Client: The target is the mercuric ion-binding protein from Komagataeibacter.

Target sequence: MAATGLQQVEGIENMETLTINIGGMTCDGCASKVVHALESVEGVSMVQVSLEKGKATVTYDGRYTNVDDLFAAVDDAGFDAGY

Starting antibody Fv: VH: EVQLVESGGGLVQPGGSLRLSCAASGFAFADFYMNWVRQAPGKGLEWVGEIKNKADGYTTHYAESVKGRFTISRDDSKNSLYLQMNSLKTEDTAVYYCARRMKVTIDGESFITSFDPWGQGTTVTVSS VL: DIVMTQTPLSLSVTPGQPASISCKSSQSLLAPFGLTKFNWVLQKPGQSPQRLIYEADVRSSGVPDRFSGSGSGTDFTLKISRVEAEDVGVYYCMQYLGLITFGQGTKLEIK

In silico complex, binder last:
Amino acid sequence: MAATGLQQVEGIENMETLTINIGGMTCDGCASKVVHALESVEGVSMVQVSLEKGKATVTYDGRYTNVDDLFAAVDDAGFDAGY
Amino acid sequence: EVQLVESGGGLVQPGGSLRLSCAASGFAFADFYMNWVRQAPGKGLEWVGEIKNKADGYTTHYAESVKGRFTISRDDSKNSLYLQMNSLKTEDTAVYYCARRMKVTIDGESFITSFDPWGQGTTVTVSS
Amino acid sequence: DIVMTQTPLSLSVTPGQPASISCKSSQSLLAPFGLTKFNWVLQKPGQSPQRLIYEADVRSSGVPDRFSGSGSGTDFTLKISRVEAEDVGVYYCMQYLGLITFGQGTKLEIK
């Protein structure tokens, strides 16, 4: 969620959603590796992976993490993260 | 930092009631499934029950040993989890921990992670 | 209910020596997409439980690399390559494929 106009709700005001294009995710075990990488990042509360589309959607608290950290987690797991 | 702090434990007679609380901080509590696990003195860990998040209807599940006597609820506006324990028995004597689980989805199929973190525990003693 | 059976229930280890703990489930813990709904929990003396290894072989944040998990299906192993004094405690396996159940625990002591 972008930081425009939605900061009045207590407890979710810093929650954002990012969709990551993931290169190299071509097998069933690949999805679980991406999930493990993202779920271990502090501030992440939901992870949704699509093997078919090569994407991951992450809900996270911007106070604890950011796009660069999320991309890095995917890269460290052996996959190419991008927009 | 992520924290879970249980409270409300104490000494109660068999047949009595007690309500435990778990205060959560440092994470988006409303998105997570919450669980209670207990440990009788000198014994291993025993799962007590789970409450799902709002998106999944706050559905609850219980171990057979407590079904009908214990009720799990949550108040997402207070970042709090509760365990109402009724008709208490001596075998309910334990340290009670709360713990969280995350929902993840792969190609439309949902999976729930293991416990991380666990709370510090609160002690319930059921004794005549 | 899925039954989790740990062996041994107790072990004493000289510091610096390896340790190995086994856990067997009464049915396969394999889930779709290569997931394995099994983890190891450590409870140090006087402390609450903490997640050590999840999904059979993934170390939780802050867990030293001397800990490793392996196995799939029904047979799982936790290894500590060099036991240190801080590793004392009770190790529980657990499954989270179905209604959560735990092994009996393995008490690790330093001799």

Consultant: All structures and outcomes here are computed predictions, so real binding may differ.

Client: The first step is L:L35M in CDR-L1, where the leucine touches target S32. I number each chain sequentially, using H: and L: for the binder's heavy and light chains and no prefix for the target. Where does this variant stand relative to the start?

Consultant: Ahead in predicted binding, so it becomes the running best. Methionine keeps S32 and also reaches V35, while L:Y54 gains a hydrogen bond to S40. The longer, flexible side chain probably fits better along this target helix.

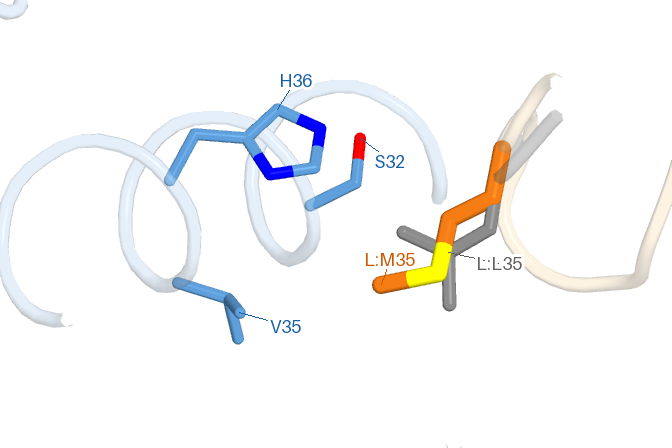
L:L35M beside target S32, V35 and H36, with the old side chain gray, the new one orange and target residues blue. Only one of the repeated predictions is pictured each time, with dashes for its possible hydrogen bonds; the text goes by what most predictions agree on, which may be fewer bonds.

Client: Next come H:K103V and H:T105L in CDR-H3. The lysine grazes S45, M46 and V47, and the threonine's backbone hydrogen-bonds to those of V47 and V49. Does the pair strengthen binding?

Consultant: No, predicted binding gets far weaker. Leucine keeps the backbone bonds and adds Q48, but H:D31 loses its hold on S45. That loss may contribute, though neither mutation can be blamed alone.

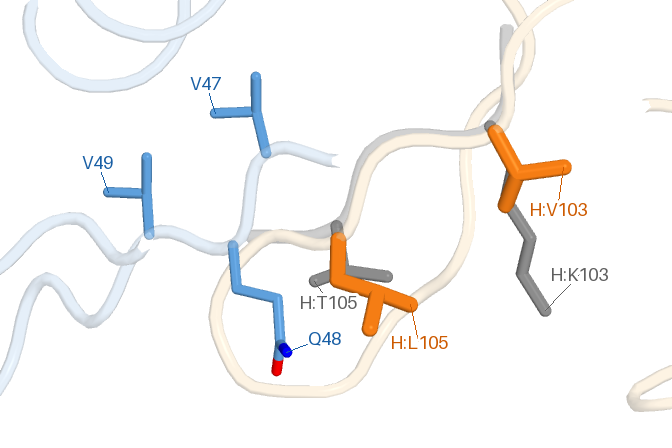
H:T105L and H:K103V with target V47, Q48 and V49.

Client: H:V104 in CDR-H3 rests against V35 and V47. Would H:V104W outcompete the running best?

Consultant: No, it is expected to lose. Tryptophan meets V35, H36 and E39 and hydrogen-bonds to E39, but gives up V47. A compact valine seems better suited to the space between the target's helix and strand.

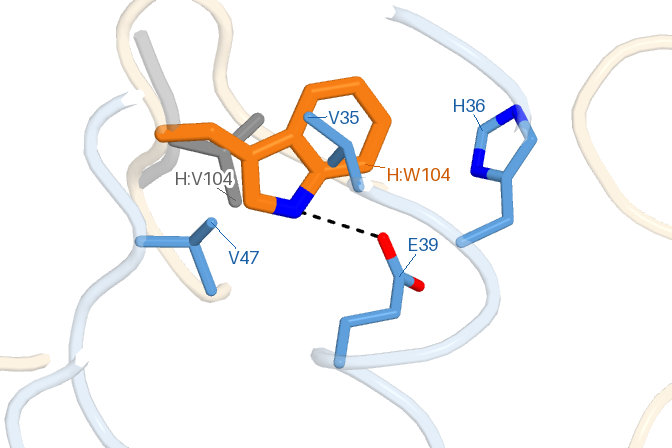
H:V104W with target V35, H36, E39 and V47.

Client: H:D31 in CDR-H1 hydrogen-bonds to S45 and lies against S45 and M46. Would H:D31M help or hurt?

Consultant: It is predicted to help, and joins L:L35M in the running best. The hydrogen bond goes, but methionine touches I12 and T59 as well as S45 and M46. This partly nonpolar patch likely suits a hydrophobic side chain better than a charged one.

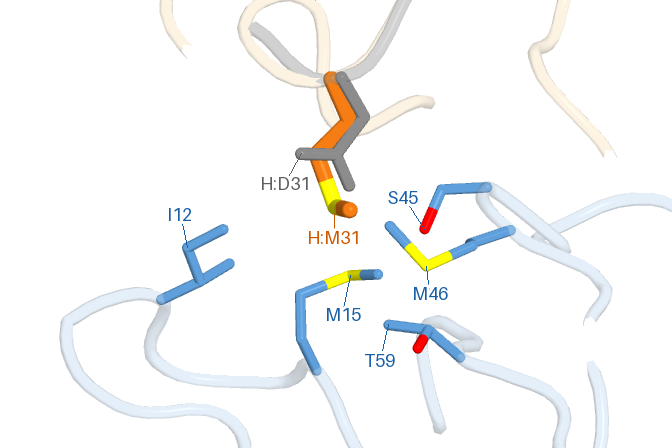
H:D31M with target I12, M15, S45, M46 and T59.

Client: H:T105 pairs with V47 and V49 through its backbone. Where does H:T105V stand against the running best?

Consultant: About level in the predictions, so threonine stays. Valine preserves the pairing and adds M46 and Q48, while contacts elsewhere drop away, including H:M31 with M46 and H:V104 with V47. The gains and losses may cancel.

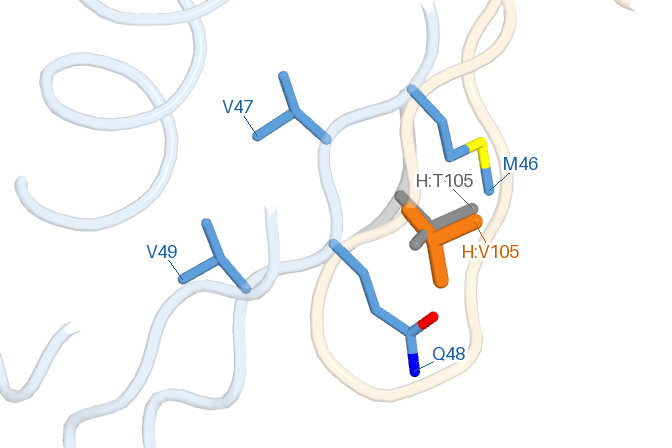
H:T105V with target M46, V47, Q48 and V49.

Client: H:D107 in CDR-H3 pairs with the V49 backbone, touches S50 and L51, and hydrogen-bonds to the L51 backbone. It also sits near the like charge of E52. Does H:D107F strengthen binding?

Consultant: No, modelled binding is far weaker. Phenylalanine keeps the V49 pairing and contacts A31, V49, S50 and L51, but the hydrogen bond to L51 disappears. That polar anchor is probably worth more than extra nonpolar contact or relief from charge repulsion.

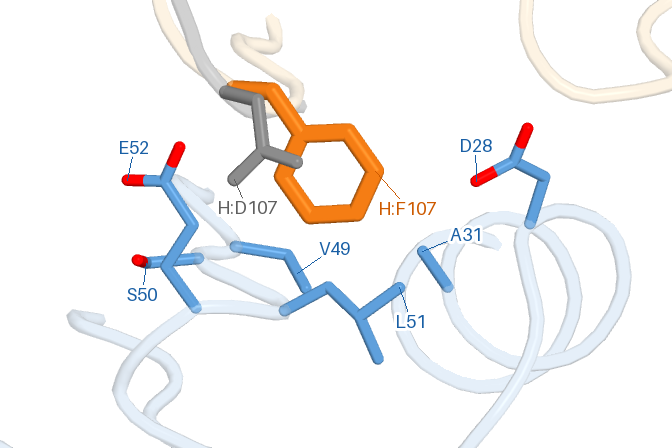
H:D107F with target A31, V49, S50, L51 and E52.

Client: Back at H:T105, with its backbone bonds to V47 and V49, would H:T105I outcompete the running best?

Consultant: Plausibly not; they are predicted to be evenly matched, and it is not kept. Isoleucine retains the bonds and adds Q48, while H:V104 loses V47, L:F33 loses D28 and L:M35 loses V35. As with valine, added side-chain contact seems to be offset elsewhere.

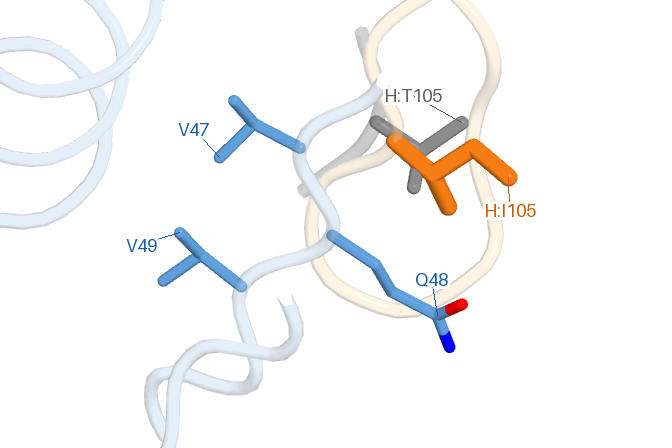
H:T105I with target V47, Q48 and V49.

Client: H:F32 in CDR-H1 leans on S45, and H:T105 still pairs with the target strand. Would H:F32V together with H:T105N help or hurt?

Consultant: They are predicted to hurt a great deal. Valine hardly reaches S45, while asparagine keeps the backbone bonds and touches Q48. The contacts lost with H:T105I vanish here too. Removing the aromatic ring may be costly, but its effect cannot be separated from the asparagine's.

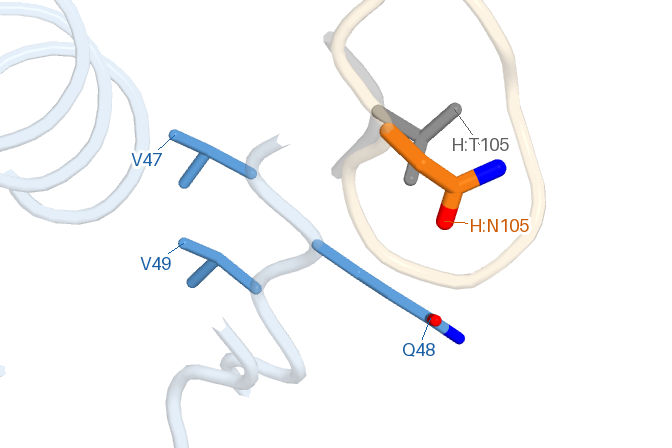
H:T105N with target V47, Q48 and V49.

Client: Framework residue L:Y54 lies against H36 and E39 and hydrogen-bonds to the H36 backbone. Where does L:Y54T stand?

Consultant: Roughly level with the running best in computed binding, so tyrosine stays. Threonine touches only H36, but L:R51 forms a salt bridge with E39, which may compensate for the missing ring.

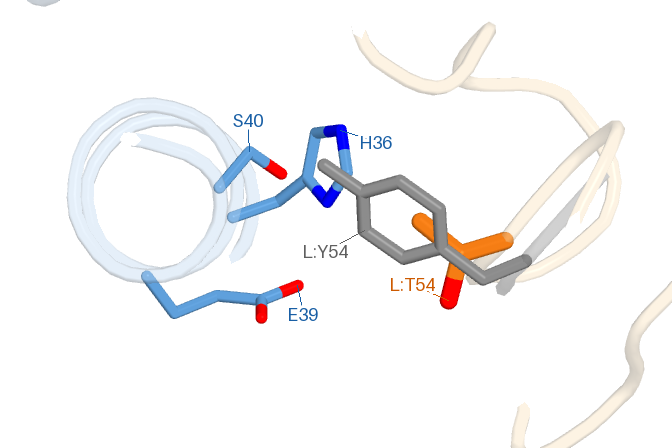
L:Y54T with target H36, E39 and S40.

Client: L:F33 in CDR-L1 contacts D28 and makes a backbone hydrogen bond to S32. Does L:F33Y strengthen binding?

Consultant: No, predicted binding stays about the same, and phenylalanine remains. Tyrosine makes the same contacts, so its added hydroxyl apparently finds nothing useful to do.

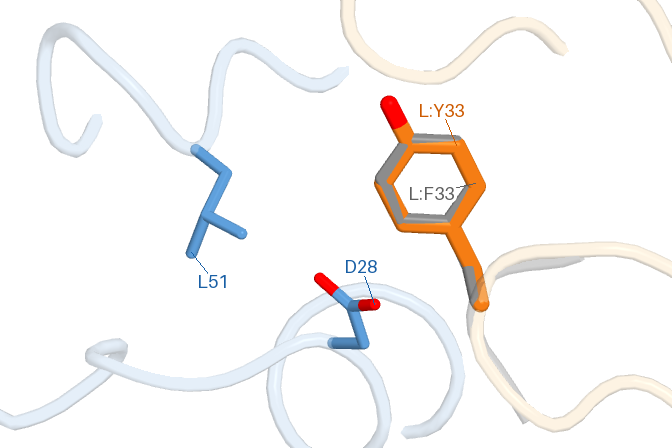
L:F33Y with target D28 and L51.

Client: H:I106 in CDR-H3 nestles against A31, S32 and V35, while L:F33 meets D28 and S32. Would a variant with H:I106R and L:F33I outcompete the running best?

Consultant: No, it is expected to lose by a wide margin. The binder cannot be placed reliably on the target, so there are no new contacts to interpret. A long, charged arginine at a largely nonpolar spot is a plausible cause, but L:F33I may share the responsibility.

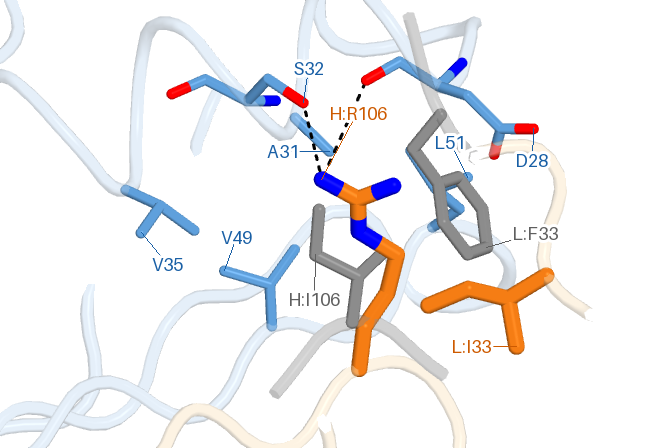
H:I106R and L:F33I with target D28, A31, S32, V35, V49 and L51.

Client: H:G26 in CDR-H1 only brushes Y64. Would H:G26M help or hurt?

Consultant: Neither, really, according to the prediction, so glycine stays. Methionine settles against Y64 and other contacts are unchanged. Touching this target loop seems to add little.

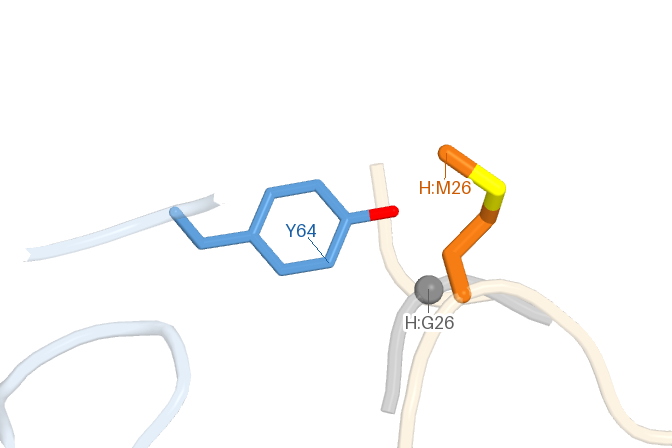
H:G26M with target Y64.

Client: H:F32 touches S45, and L:M35 now spans S32, V35 and H36. Where does H:F32Y with L:M35H stand relative to the running best?

Consultant: Far behind in predicted binding. Tyrosine keeps S45 and adds a hydrogen bond to the V44 backbone. Histidine hydrogen-bonds to S32 but lacks methionine's spread along the helix. The new bonds may not repay that lost coverage, although neither mutation is tested alone.

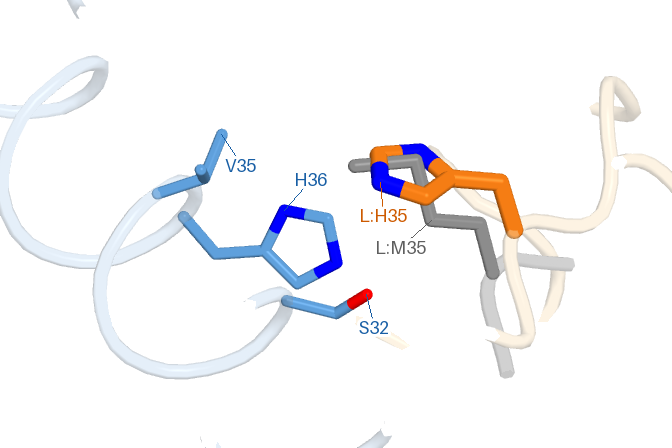
L:M35H with target S32, V35 and H36.

Client: L:E55 in CDR-L2 sits against H36. Does L:E55T strengthen binding?

Consultant: No, binding is expected to stay about the same, and glutamate is retained. Threonine keeps the H36 contact and adds a hydrogen bond to it, while L:Y54 loses its bond to the H36 backbone. This looks like an even trade.

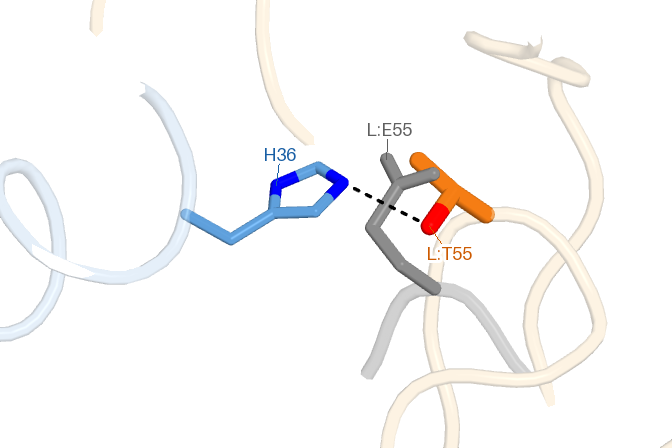
L:E55T with target H36.

Client: With L:M35 covering S32, V35 and H36, and L:E55 also touching H36, would L:M35N plus L:E55N outcompete the running best?

Consultant: No, the pair is predicted to lose. L:N35 hydrogen-bonds to S32 and H36, and L:N55 to H36, but methionine's contact with V35 is gone. This again suggests that the helix favors nonpolar contact from L:35, with the caveat that two residues change together.

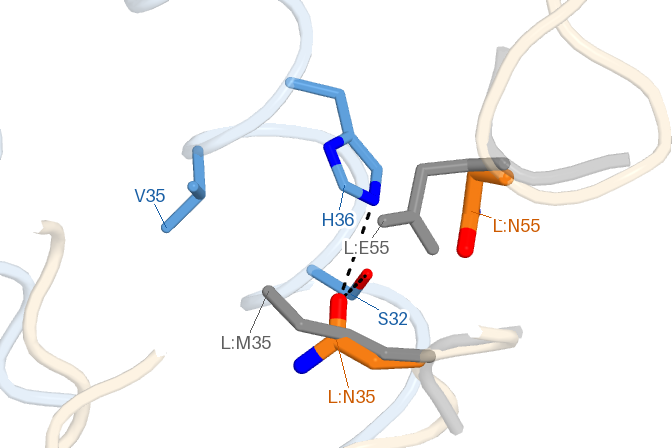
L:M35N and L:E55N with target S32, V35 and H36.

Client: H:T105 has its backbone bonds to V47 and V49, while L:G34 in CDR-L1 makes no consistent contact with the target. Would H:T105S with L:G34E help or hurt?

Consultant: They are predicted to help, and both enter the running best. Serine preserves the backbone pairing, and glutamate reaches D28 and G29 at the start of the helix. H:I106 also gains V49, and L:F33 gains L51. The broader contact may explain the gain despite the acidic D28 nearby, but neither mutation can be credited alone.

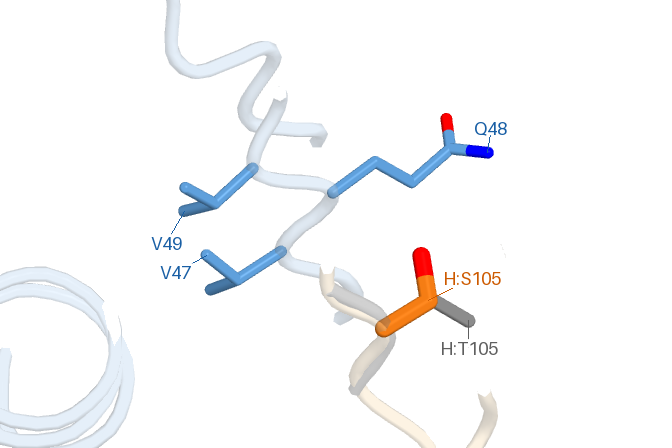
H:T105S with target V47, Q48 and V49.

Client: Which design is best overall?

Consultant: The one carrying H:D31M, H:T105S, L:G34E and L:L35M. It is predicted to bind far better than the start, with a confidently modelled interface.

Its sequence: VH: EVQLVESGGGLVQPGGSLRLSCAASGFAFAMFYMNWVRQAPGKGLEWVGEIKNKADGYTTHYAESVKGRFTISRDDSKNSLYLQMNSLKTEDTAVYYCARRMKVSIDGESFITSFDPWGQGTTVTVSS VL: DIVMTQTPLSLSVTPGQPASISCKSSQSLLAPFEMTKFNWVLQKPGQSPQRLIYEADVRSSGVPDRFSGSGSGTDFTLKISRVEAEDVGVYYCMQYLGLITFGQGTKLEIK

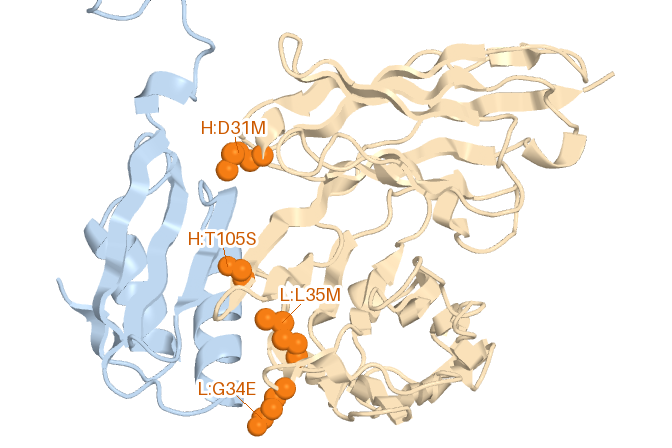
The whole final complex, with the target pale blue, the binder pale orange and side chains that differ from the start as orange spheres.

Client: What does this target want from a binder?

Consultant: The predictions favor a CDR-H3 that pairs with the target strand at V47 and V49 through the backbones of H:105 and H:107. They favor compact hydrophobic side chains at H:104 and H:106 facing V35, and aspartate at H:107 to bond with the L51 backbone. H:105 tolerates threonine, valine or isoleucine, and is serine in the best design.

Around that core, they favor methionine at H:31 beside S45 and M46, where H:F32 and H:M102 also sit, and methionine at L:35 along the helix. Phenylalanine or tyrosine serves at L:33, with L:E34 next to it in the best design, while L:54 and L:55 each accept threonine.

They argue against bulky aromatics at H:104 or H:107. Paired mutations also suggest, less certainly, avoiding arginine at H:106, polar residues at L:35, and replacement of H:F32 or H:K103. Extra hydrogen bonds are a poor guide to predicted binding here when they come at the cost of a close nonpolar fit.